The target is an MmcQ/YjbR family DNA-binding protein from Rhodobacterales.

Target sequence: MTEDQIIAFCDALPGAVRDHPFGPETDVWKVGDKIFALMAVGSAHVSLKCADPDYAEMLISVGRAGKAPYLPRGGWIYVDATALDDDEMTHRLQESYDTVRSHLPKRVQAELG

Starting minibinder sequence: QSAAIQRLERRLEALRFADSLEYVDLLFEAFVQSGVSPEDERIGEEIYEKMLREMEEFLREKRRRQ

Computed backbone of the complex, before any changes:
């Protein structure tokens, strides 16, 4: 999956906002003011949240994802989008969005499409 | 002190009174993944760890007062 395809997919998610709270060198996507994806511009590597932290550890252990070493609190992985097929990459992006969305207050979730 | 470190310090300072340690973690992850030098990563890590300790104490004091 190319960087442009990642941007297009994340931008199209219901209520997703692309922002640069950490500066212009990093694209950050939020839903309900919570970050679900971040990508250094030009890297095609994305930091994403897994629904299950144990599954995140499994993906890292088998070499399907990298560690996000400064995100120890919640099942984040660092994914090379060029190393996965498009269906798997799309699933990783969607799961991160769904996971973060599911933890928002119910009233906030009802306001998303 | 490099420009990258100066930017990191400014951005971390903007988060000092936030209620979310996750944003500080995400900020530093973004800093590292942007391709900084090994020296700036080491210096940045010291700054990040110091900020985390300060914010953890701030949040602990806030909860104790509430």
């Amino acid at each position: 999956m190319t960087e442009d395809q990642i941007i297009a997919f994340c931008d199209a998610l219901p209520g997703a906002v692309r922002d640069h709270p950490f500066g212009p060198e990093t694209d950050v996507w939020k839903v309900g003011d919570k970050i679900f994806a971040l990508m250094a511009v030009g890297s095609a590597h994305v930091s994403l949240k897994c629904a299950d932290p144990d599954y995140a550890e499994m993906l890292i252990s088998v070499g399907r994802a990298g560690k996000a070493p400064y995100l120890p609190r919640g099942g984040w992985i660092y994914v090379d989008a060029t190393a996965l097929d498009d269906d798997e990459m799309t699933h990783r992006l969607q799961e991160s969005y769904d996971t973060v969305r599911s933890h928002l207050p119910k009233r906030v979730q009802a306001e998303l499409g | 002190q490099s420009a990258a470190i100066q930017r990191l310090e400014r951005r971390l300072e903007a988060l000092r009174f936030a209620d979310s340690l996750e944003y500080v973690d995400l900020l530093f992850e973004a800093f590292v993944q942007s391709g900084v030098s090994p020296e700036d990563e080491r210096i940045g890590e010291e700054i990040y760890e110091k900020m985390l300790r300060e914010m953890e104490e701030f949040l602990r004091e806030k909860r104790r007062r509430q």

All structures and effects on binding described here are computational predictions rather than measurements.

The first variant carries the binder mutations L12->F, L27->Y and E29->A. Initially, L12 makes no stable target contact, L27 rests on target F22, and E29 lies against target A68 and L71 while hydrogen bonding to the Y70 backbone. For this variant, predicted binding improves, and it becomes the current lead. F12 stays off the interface, Y27 meets target P21 and I35, and A29 retains target L71. The pose shifts: binder R7 and L8 reach target F22, binder L21 reaches target R73, and binder R11 leaves target F22 and E25. The gain may reflect this overall reseating.

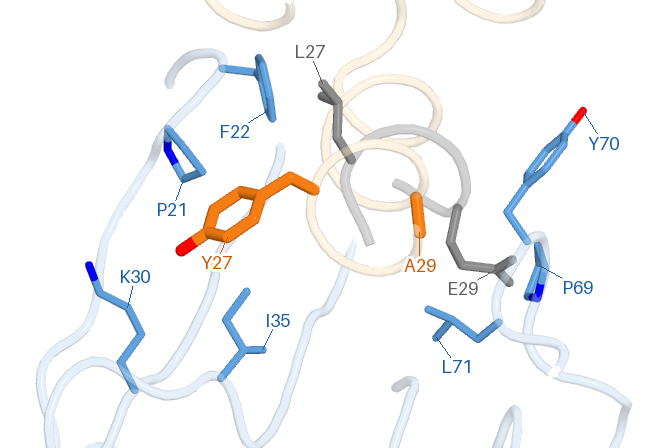
E29->A and L27->Y near target P21, F22, I35, Y70 and L71, with old side chains gray, new ones orange and target residues blue. These views use one predicted model apiece and draw its polar contacts as dashes; the text counts only contacts that most of the models share.

A4->R, Q33->L and E41->F are applied to this lead. A4 grazes target F22, Q33 touches target L38 and forms a backbone hydrogen bond to target T26, and E41 grazes target Y70. The variant's modelled grip on the target tightens, and all three mutations are kept. R4 hydrogen bonds to the target F22 backbone and forms a salt bridge with target E25, L33 stays on target L38, and F41 settles against target Y70. Charge pairing and nonpolar packing may both contribute, although binder D25 loses its packing against target L71 and P72.

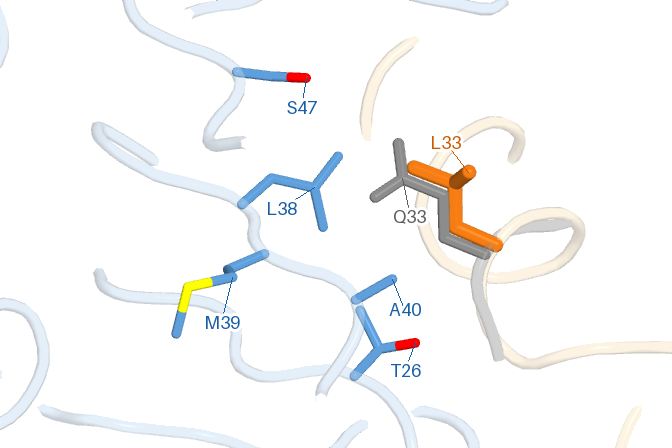
Q33->L near target T26, L38 and A40.

In the E9->A, S20->D and Y23->S variant, only Y23 starts with stable contacts, against target K34 and I35. The prediction flags a possible affinity gain, and the variant becomes the current lead. D20, in a binder loop, forms a salt bridge with target K34, which S23 only brushes. A9 remains away from the target, while binder A30 gains contact with target L38. Pairing the lysine with an acid plausibly outweighs the lost aromatic packing.

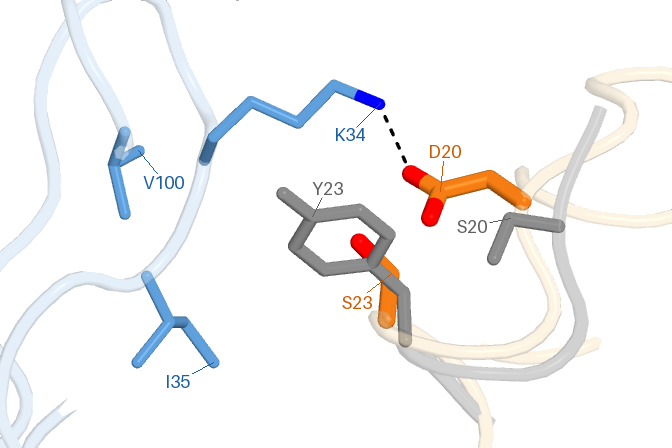
Y23->S and S20->D near target K34 and I35.

Next come R7->V, D25->P, Y27->F and F31->D. R7 hydrogen bonds to the target P21 backbone, D25 pairs with target R73, and Y27 covers target P21 and I35; R7, Y27 and F31 all touch target F22. The change greatly hurts predicted binding and is discarded. No reliable complex emerges, but proline likely disrupts the binder's second helix while removing a salt bridge, and aspartate is a poor neighbour for a phenyl ring.

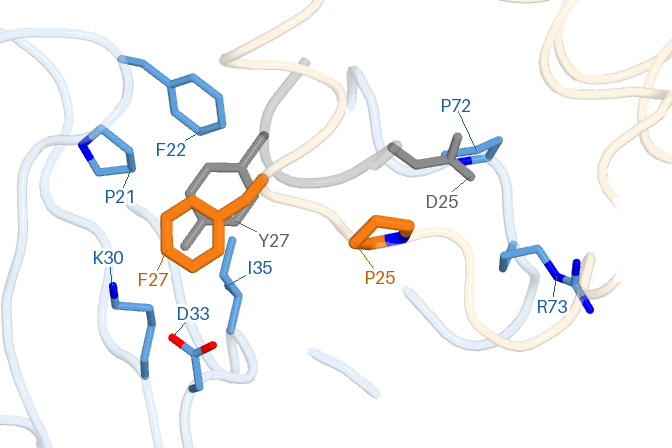
Y27->F and D25->P near target P21, F22, I35, P72 and R73.

Another variant combines R11->I, A18->S, L33->M and Y48->K. R11 pairs with target D19 but sits near the like-charged target K30, A18 has no stable contact, L33 touches target L38, and Y48 grazes target P72. With these mutations in place, computed binding rises, and all are carried forward. I11 lies against target F22 and M33 spans target L38 and A40, while S18 and K48 make no lasting contact. Added nonpolar contact and relief of charge repulsion are possible reasons, though neither is isolated.

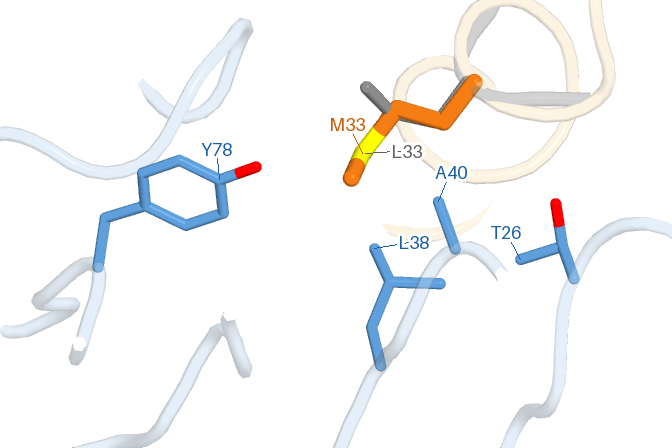
L33->M near target T26, L38, A40 and Y78.

L21->E, A30->S, M33->I and F41->V alter the second and third helices. L21 touches target R73, A30 target F22 and L38, M33 target L38 and A40, and F41 target Y70. For this variant, binding is predicted to deteriorate, so the current lead stands. E21 keeps its contact and I33 adds target T26, but S30 loses target L38 and V41 no longer reaches target Y70. A hydroxyl in a nonpolar patch and a shortened side chain at position 41 may account for the decline.

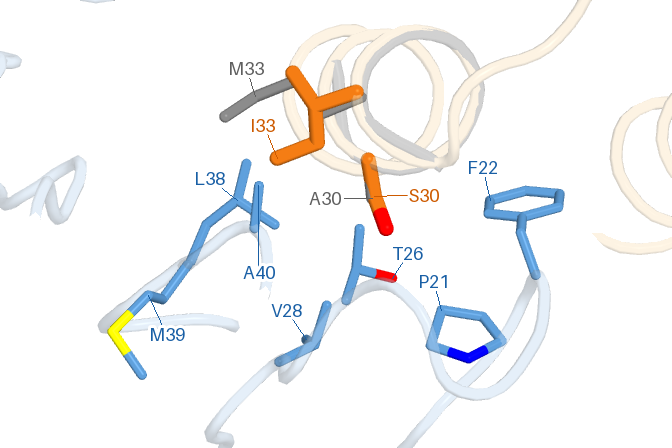
M33->I and A30->S near target F22, T26, L38 and A40.

The next mutations are L8->I, D25->W and S34->K. L8 and S34 flank target F22, the S34 backbone hydrogen bonds to target T26, and D25 touches target P72 while pairing with target R73. The predicted grip loosens sharply, and the variant is set aside. Its placement is too uncertain to assign contacts. Tryptophan cannot preserve the salt bridge, and the larger residues at positions 25 and 34 may crowd the interface.

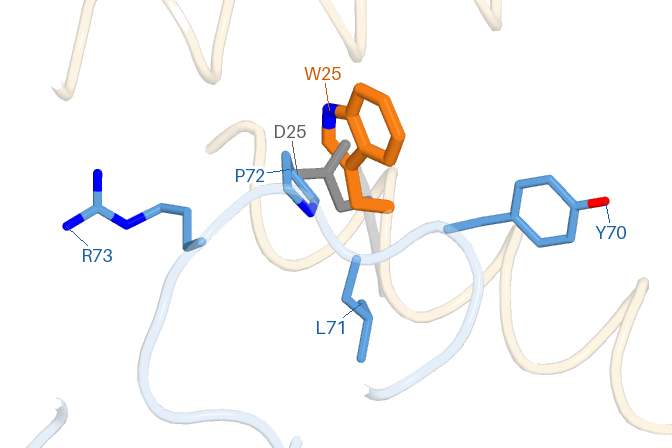
D25->W near target Y70, L71, P72 and R73.

Q1->P, R4->P and Y27->E follow. Q1 is free of the target, R4 engages target F22 and E25, and Y27 lies over target P21 and I35. The calculation flags a possible affinity loss, and the current lead is retained. P4 merely brushes target F22, and binder R7 loses its hydrogen bond to target P21. E27 keeps target I35 and gains a salt bridge with target K30, but leaves target P21. The new charge pair apparently fails to offset the lost ring packing or a proline in the first helix.

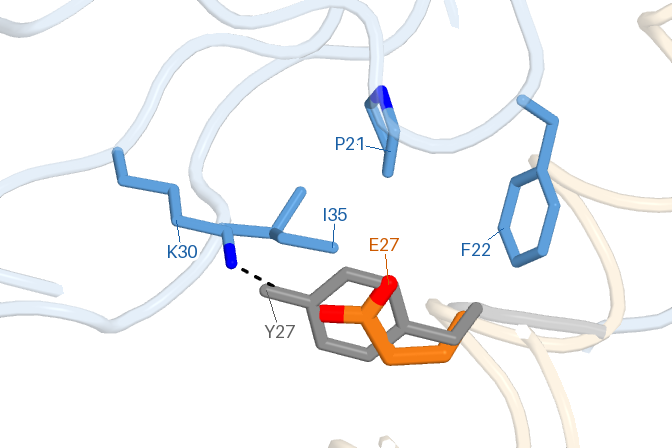
Y27->E near target P21, F22, K30 and I35.

A further variant carries I11->R, E22->Q, L26->K and F31->W. I11 and F31 touch target F22, E22 pairs with target K49 and hydrogen bonds to target W76, and L26 nestles among target I35, L71 and W76. The change is expected to hurt binding severely and is not kept. No dependable pose is obtained. Likely costs are placing a lysine in a hydrophobic pocket and neutralizing the partner of target K49.

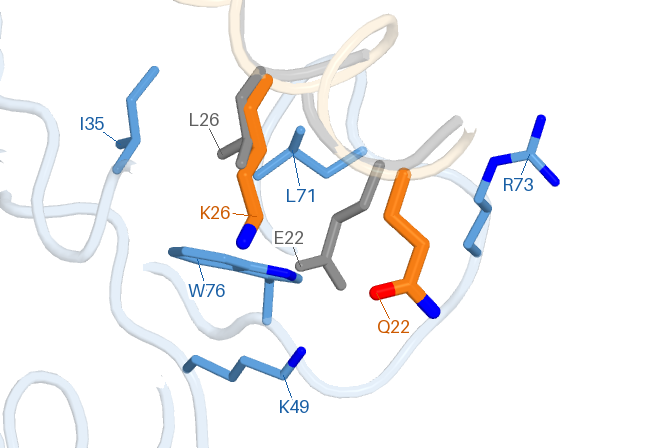
L26->K and E22->Q, superimposed on the current lead's pose, near target I35, K49, L71 and W76.

L21->A, E22->D and F28->D all fall in the second helix, where L21 contacts target R73, E22 engages target K49 and W76, and F28 rests on target Y70. With these in place, predicted binding falls steeply, leaving the current lead unchanged. The variant cannot be placed with confidence. D22 keeps the charge but may be too short to reach its partners, and the other mutations remove nonpolar surface.

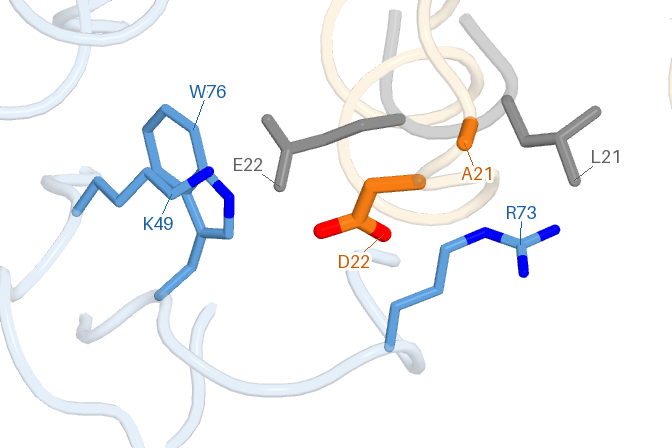
E22->D and L21->A, superimposed on the current lead's pose, near target K49, R73 and W76.

The following variant has D25->T, F31->N and L52->A. D25 contacts target P72 and pairs with target R73, F31 leans on target F22, and L52 grazes target R73. For this variant, modelled binding deteriorates greatly, and the mutations are dropped. The bound arrangement is uncertain, but removing both the acid facing target R73 and the ring beside target F22 offers a plausible explanation.

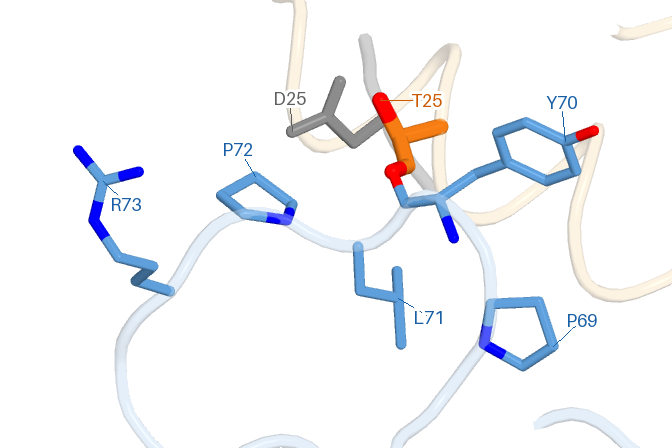
D25->T near target Y70, L71, P72 and R73.

L21->V, S34->F, F41->R and L52->G are introduced together. L21 touches target R73, as L52 faintly does, S34 sits against target F22 and T26, and F41 meets target Y70. The computed grip loosens markedly, so the current lead stays. V21 and G52 lose contact, F34 lies against target E25, and binder R4 loses its salt bridge to that glutamate. R41 retains target Y70 and adds a hydrogen bond to it. Bulk at position 34 may disturb the fit against this target loop, and glycine may destabilize the third helix.

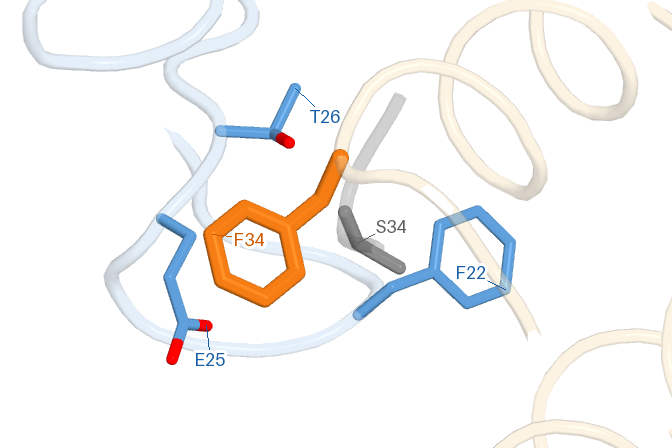
S34->F near target F22, E25 and T26.

R4->A and I11->R restore starting residues, alongside F41->K. R4 engages target F22 and E25, I11 touches target F22, and F41 touches target Y70. The prediction flags little or no change in affinity, and the current lead is kept. A4 only skims target F22, R11 again pairs with target D19 near target K30, and K41 still lies against target Y70. Binder R7 loses its hydrogen bond to target P21, while binder M33 adds target Y70 and Y78 and binder D20 packs against target K34. Either these gains compensate, or the replaced side chains matter less than their contacts suggest.

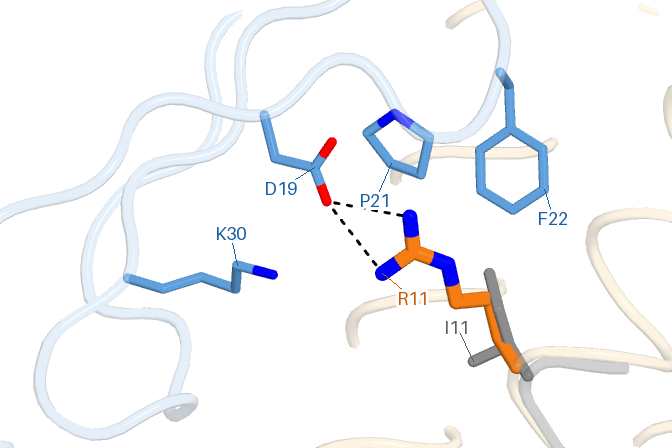
I11->R near target D19, F22 and K30.

E22->K, D25->N and V32->E alter charges along the second helix. E22 and D25 form salt bridges with target K49 and R73, respectively, and V32 touches target Y70. The change strongly hurts predicted binding and is not adopted. No trustworthy pose results, but the variant removes the acidic partners of both basic residues and probably sets binder K22 against the like charge of target K49.

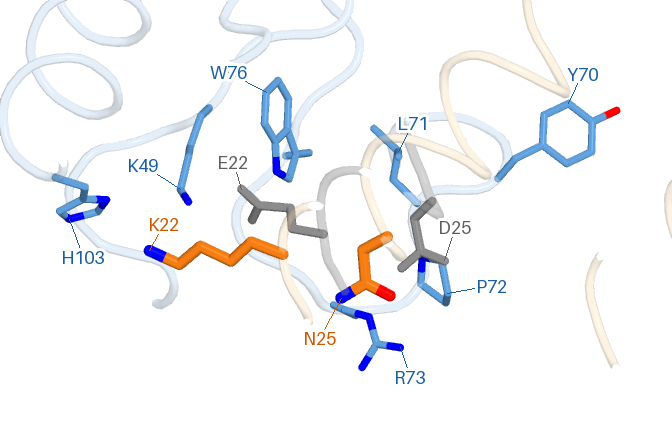
D25->N and E22->K, superimposed on the current lead's pose, near target K49, P72, R73 and W76.

Another combination is I11->L, E22->R, F31->Y and F41->V. I11 and F31 border target F22, E22 engages target K49 and W76, and F41 contacts target Y70. With these in place, expected binding falls far below that of the current lead, which is retained. L11 and Y31 preserve their contacts. R22 touches target W76 and hydrogen bonds to the target G74 backbone, but brings positive charge close to target K49. This repulsion is a likely cost, perhaps compounded by V41 leaving target Y70.

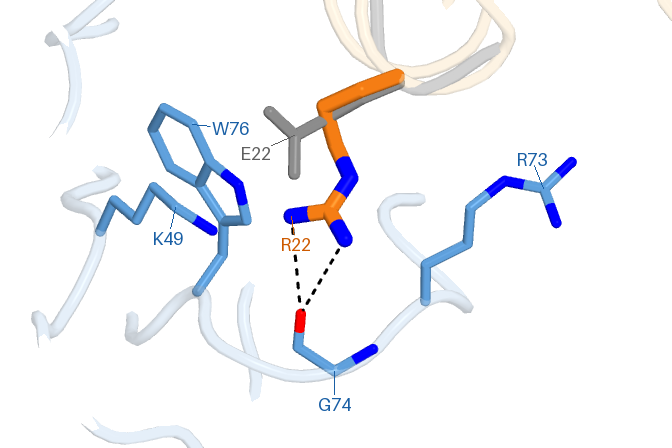
E22->R near target K49, G74 and W76.

R7->M, L8->M, S34->K and L52->Q come next. R7, L8 and S34 surround target F22, with hydrogen bonds from R7 to target P21 and from S34 to target T26, while L52 grazes target R73. The variant's predicted grip loosens greatly, and it is discarded. Both methionines keep target F22, and Q52 still grazes target R73. Binder K34 lies against target E25 and hydrogen bonds to the target V41 backbone, and binder R4 loses its salt bridge. As with phenylalanine, the larger residue at position 34 gives up serine's contacts, suggesting limited room there.

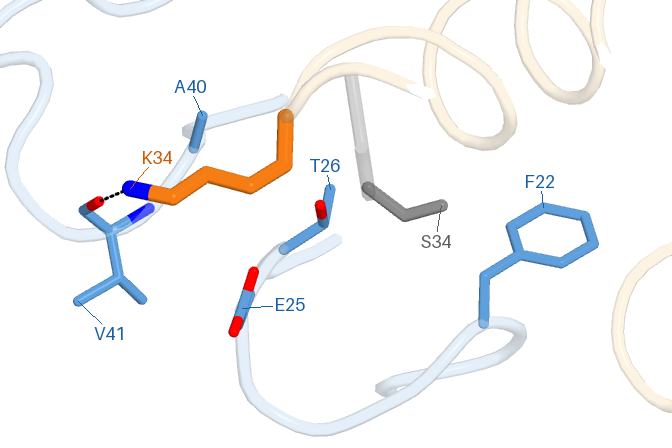
S34->K near target F22, E25, T26 and V41.

The best design is the fifth variant, which accumulates the mutations of the first, second, third and fifth. It is predicted to bind far better than the starting design, with a confidently modelled interface.

Final sequence: QSARIQRLARIFEALRFSDDLESVDLYFAAFVMSGVSPEDFRIGEEIKEKMLREMEEFLREKRRRQ

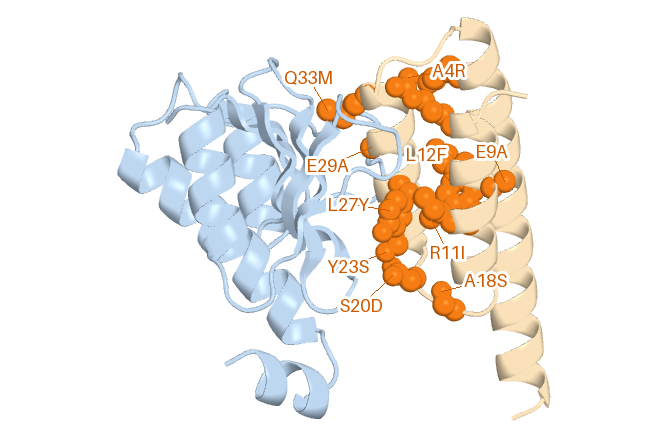
The final complex, with the target pale blue, the binder pale orange and side chains that differ from the start as orange spheres.

Because mutations are always made in groups, preferences at single positions are inferences. The predictions favor a binder whose second helix presents a nonpolar face: L26 among target I35, L71 and W76, Y27 on target P21 and I35, small A29 and A30 against target L71 and L38, and M33 over target L38 and A40. Acids border this face, with binder D20, E22 and D25 pairing with target K34, K49 and R73, respectively. Target F22 is enclosed by binder R4, R7, L8, I11, A30, F31 and S34, and target Y70 by binder F28, V32 and F41. Positions 4, 11 and 41 allow some variation, although position 41 seems to need enough length to reach the tyrosine.

The predictions disfavor variants that replace binder E22 or D25, put charged or small polar residues at positions 26 to 28 or 30 to 32, enlarge S34, or introduce proline or glycine into the helices.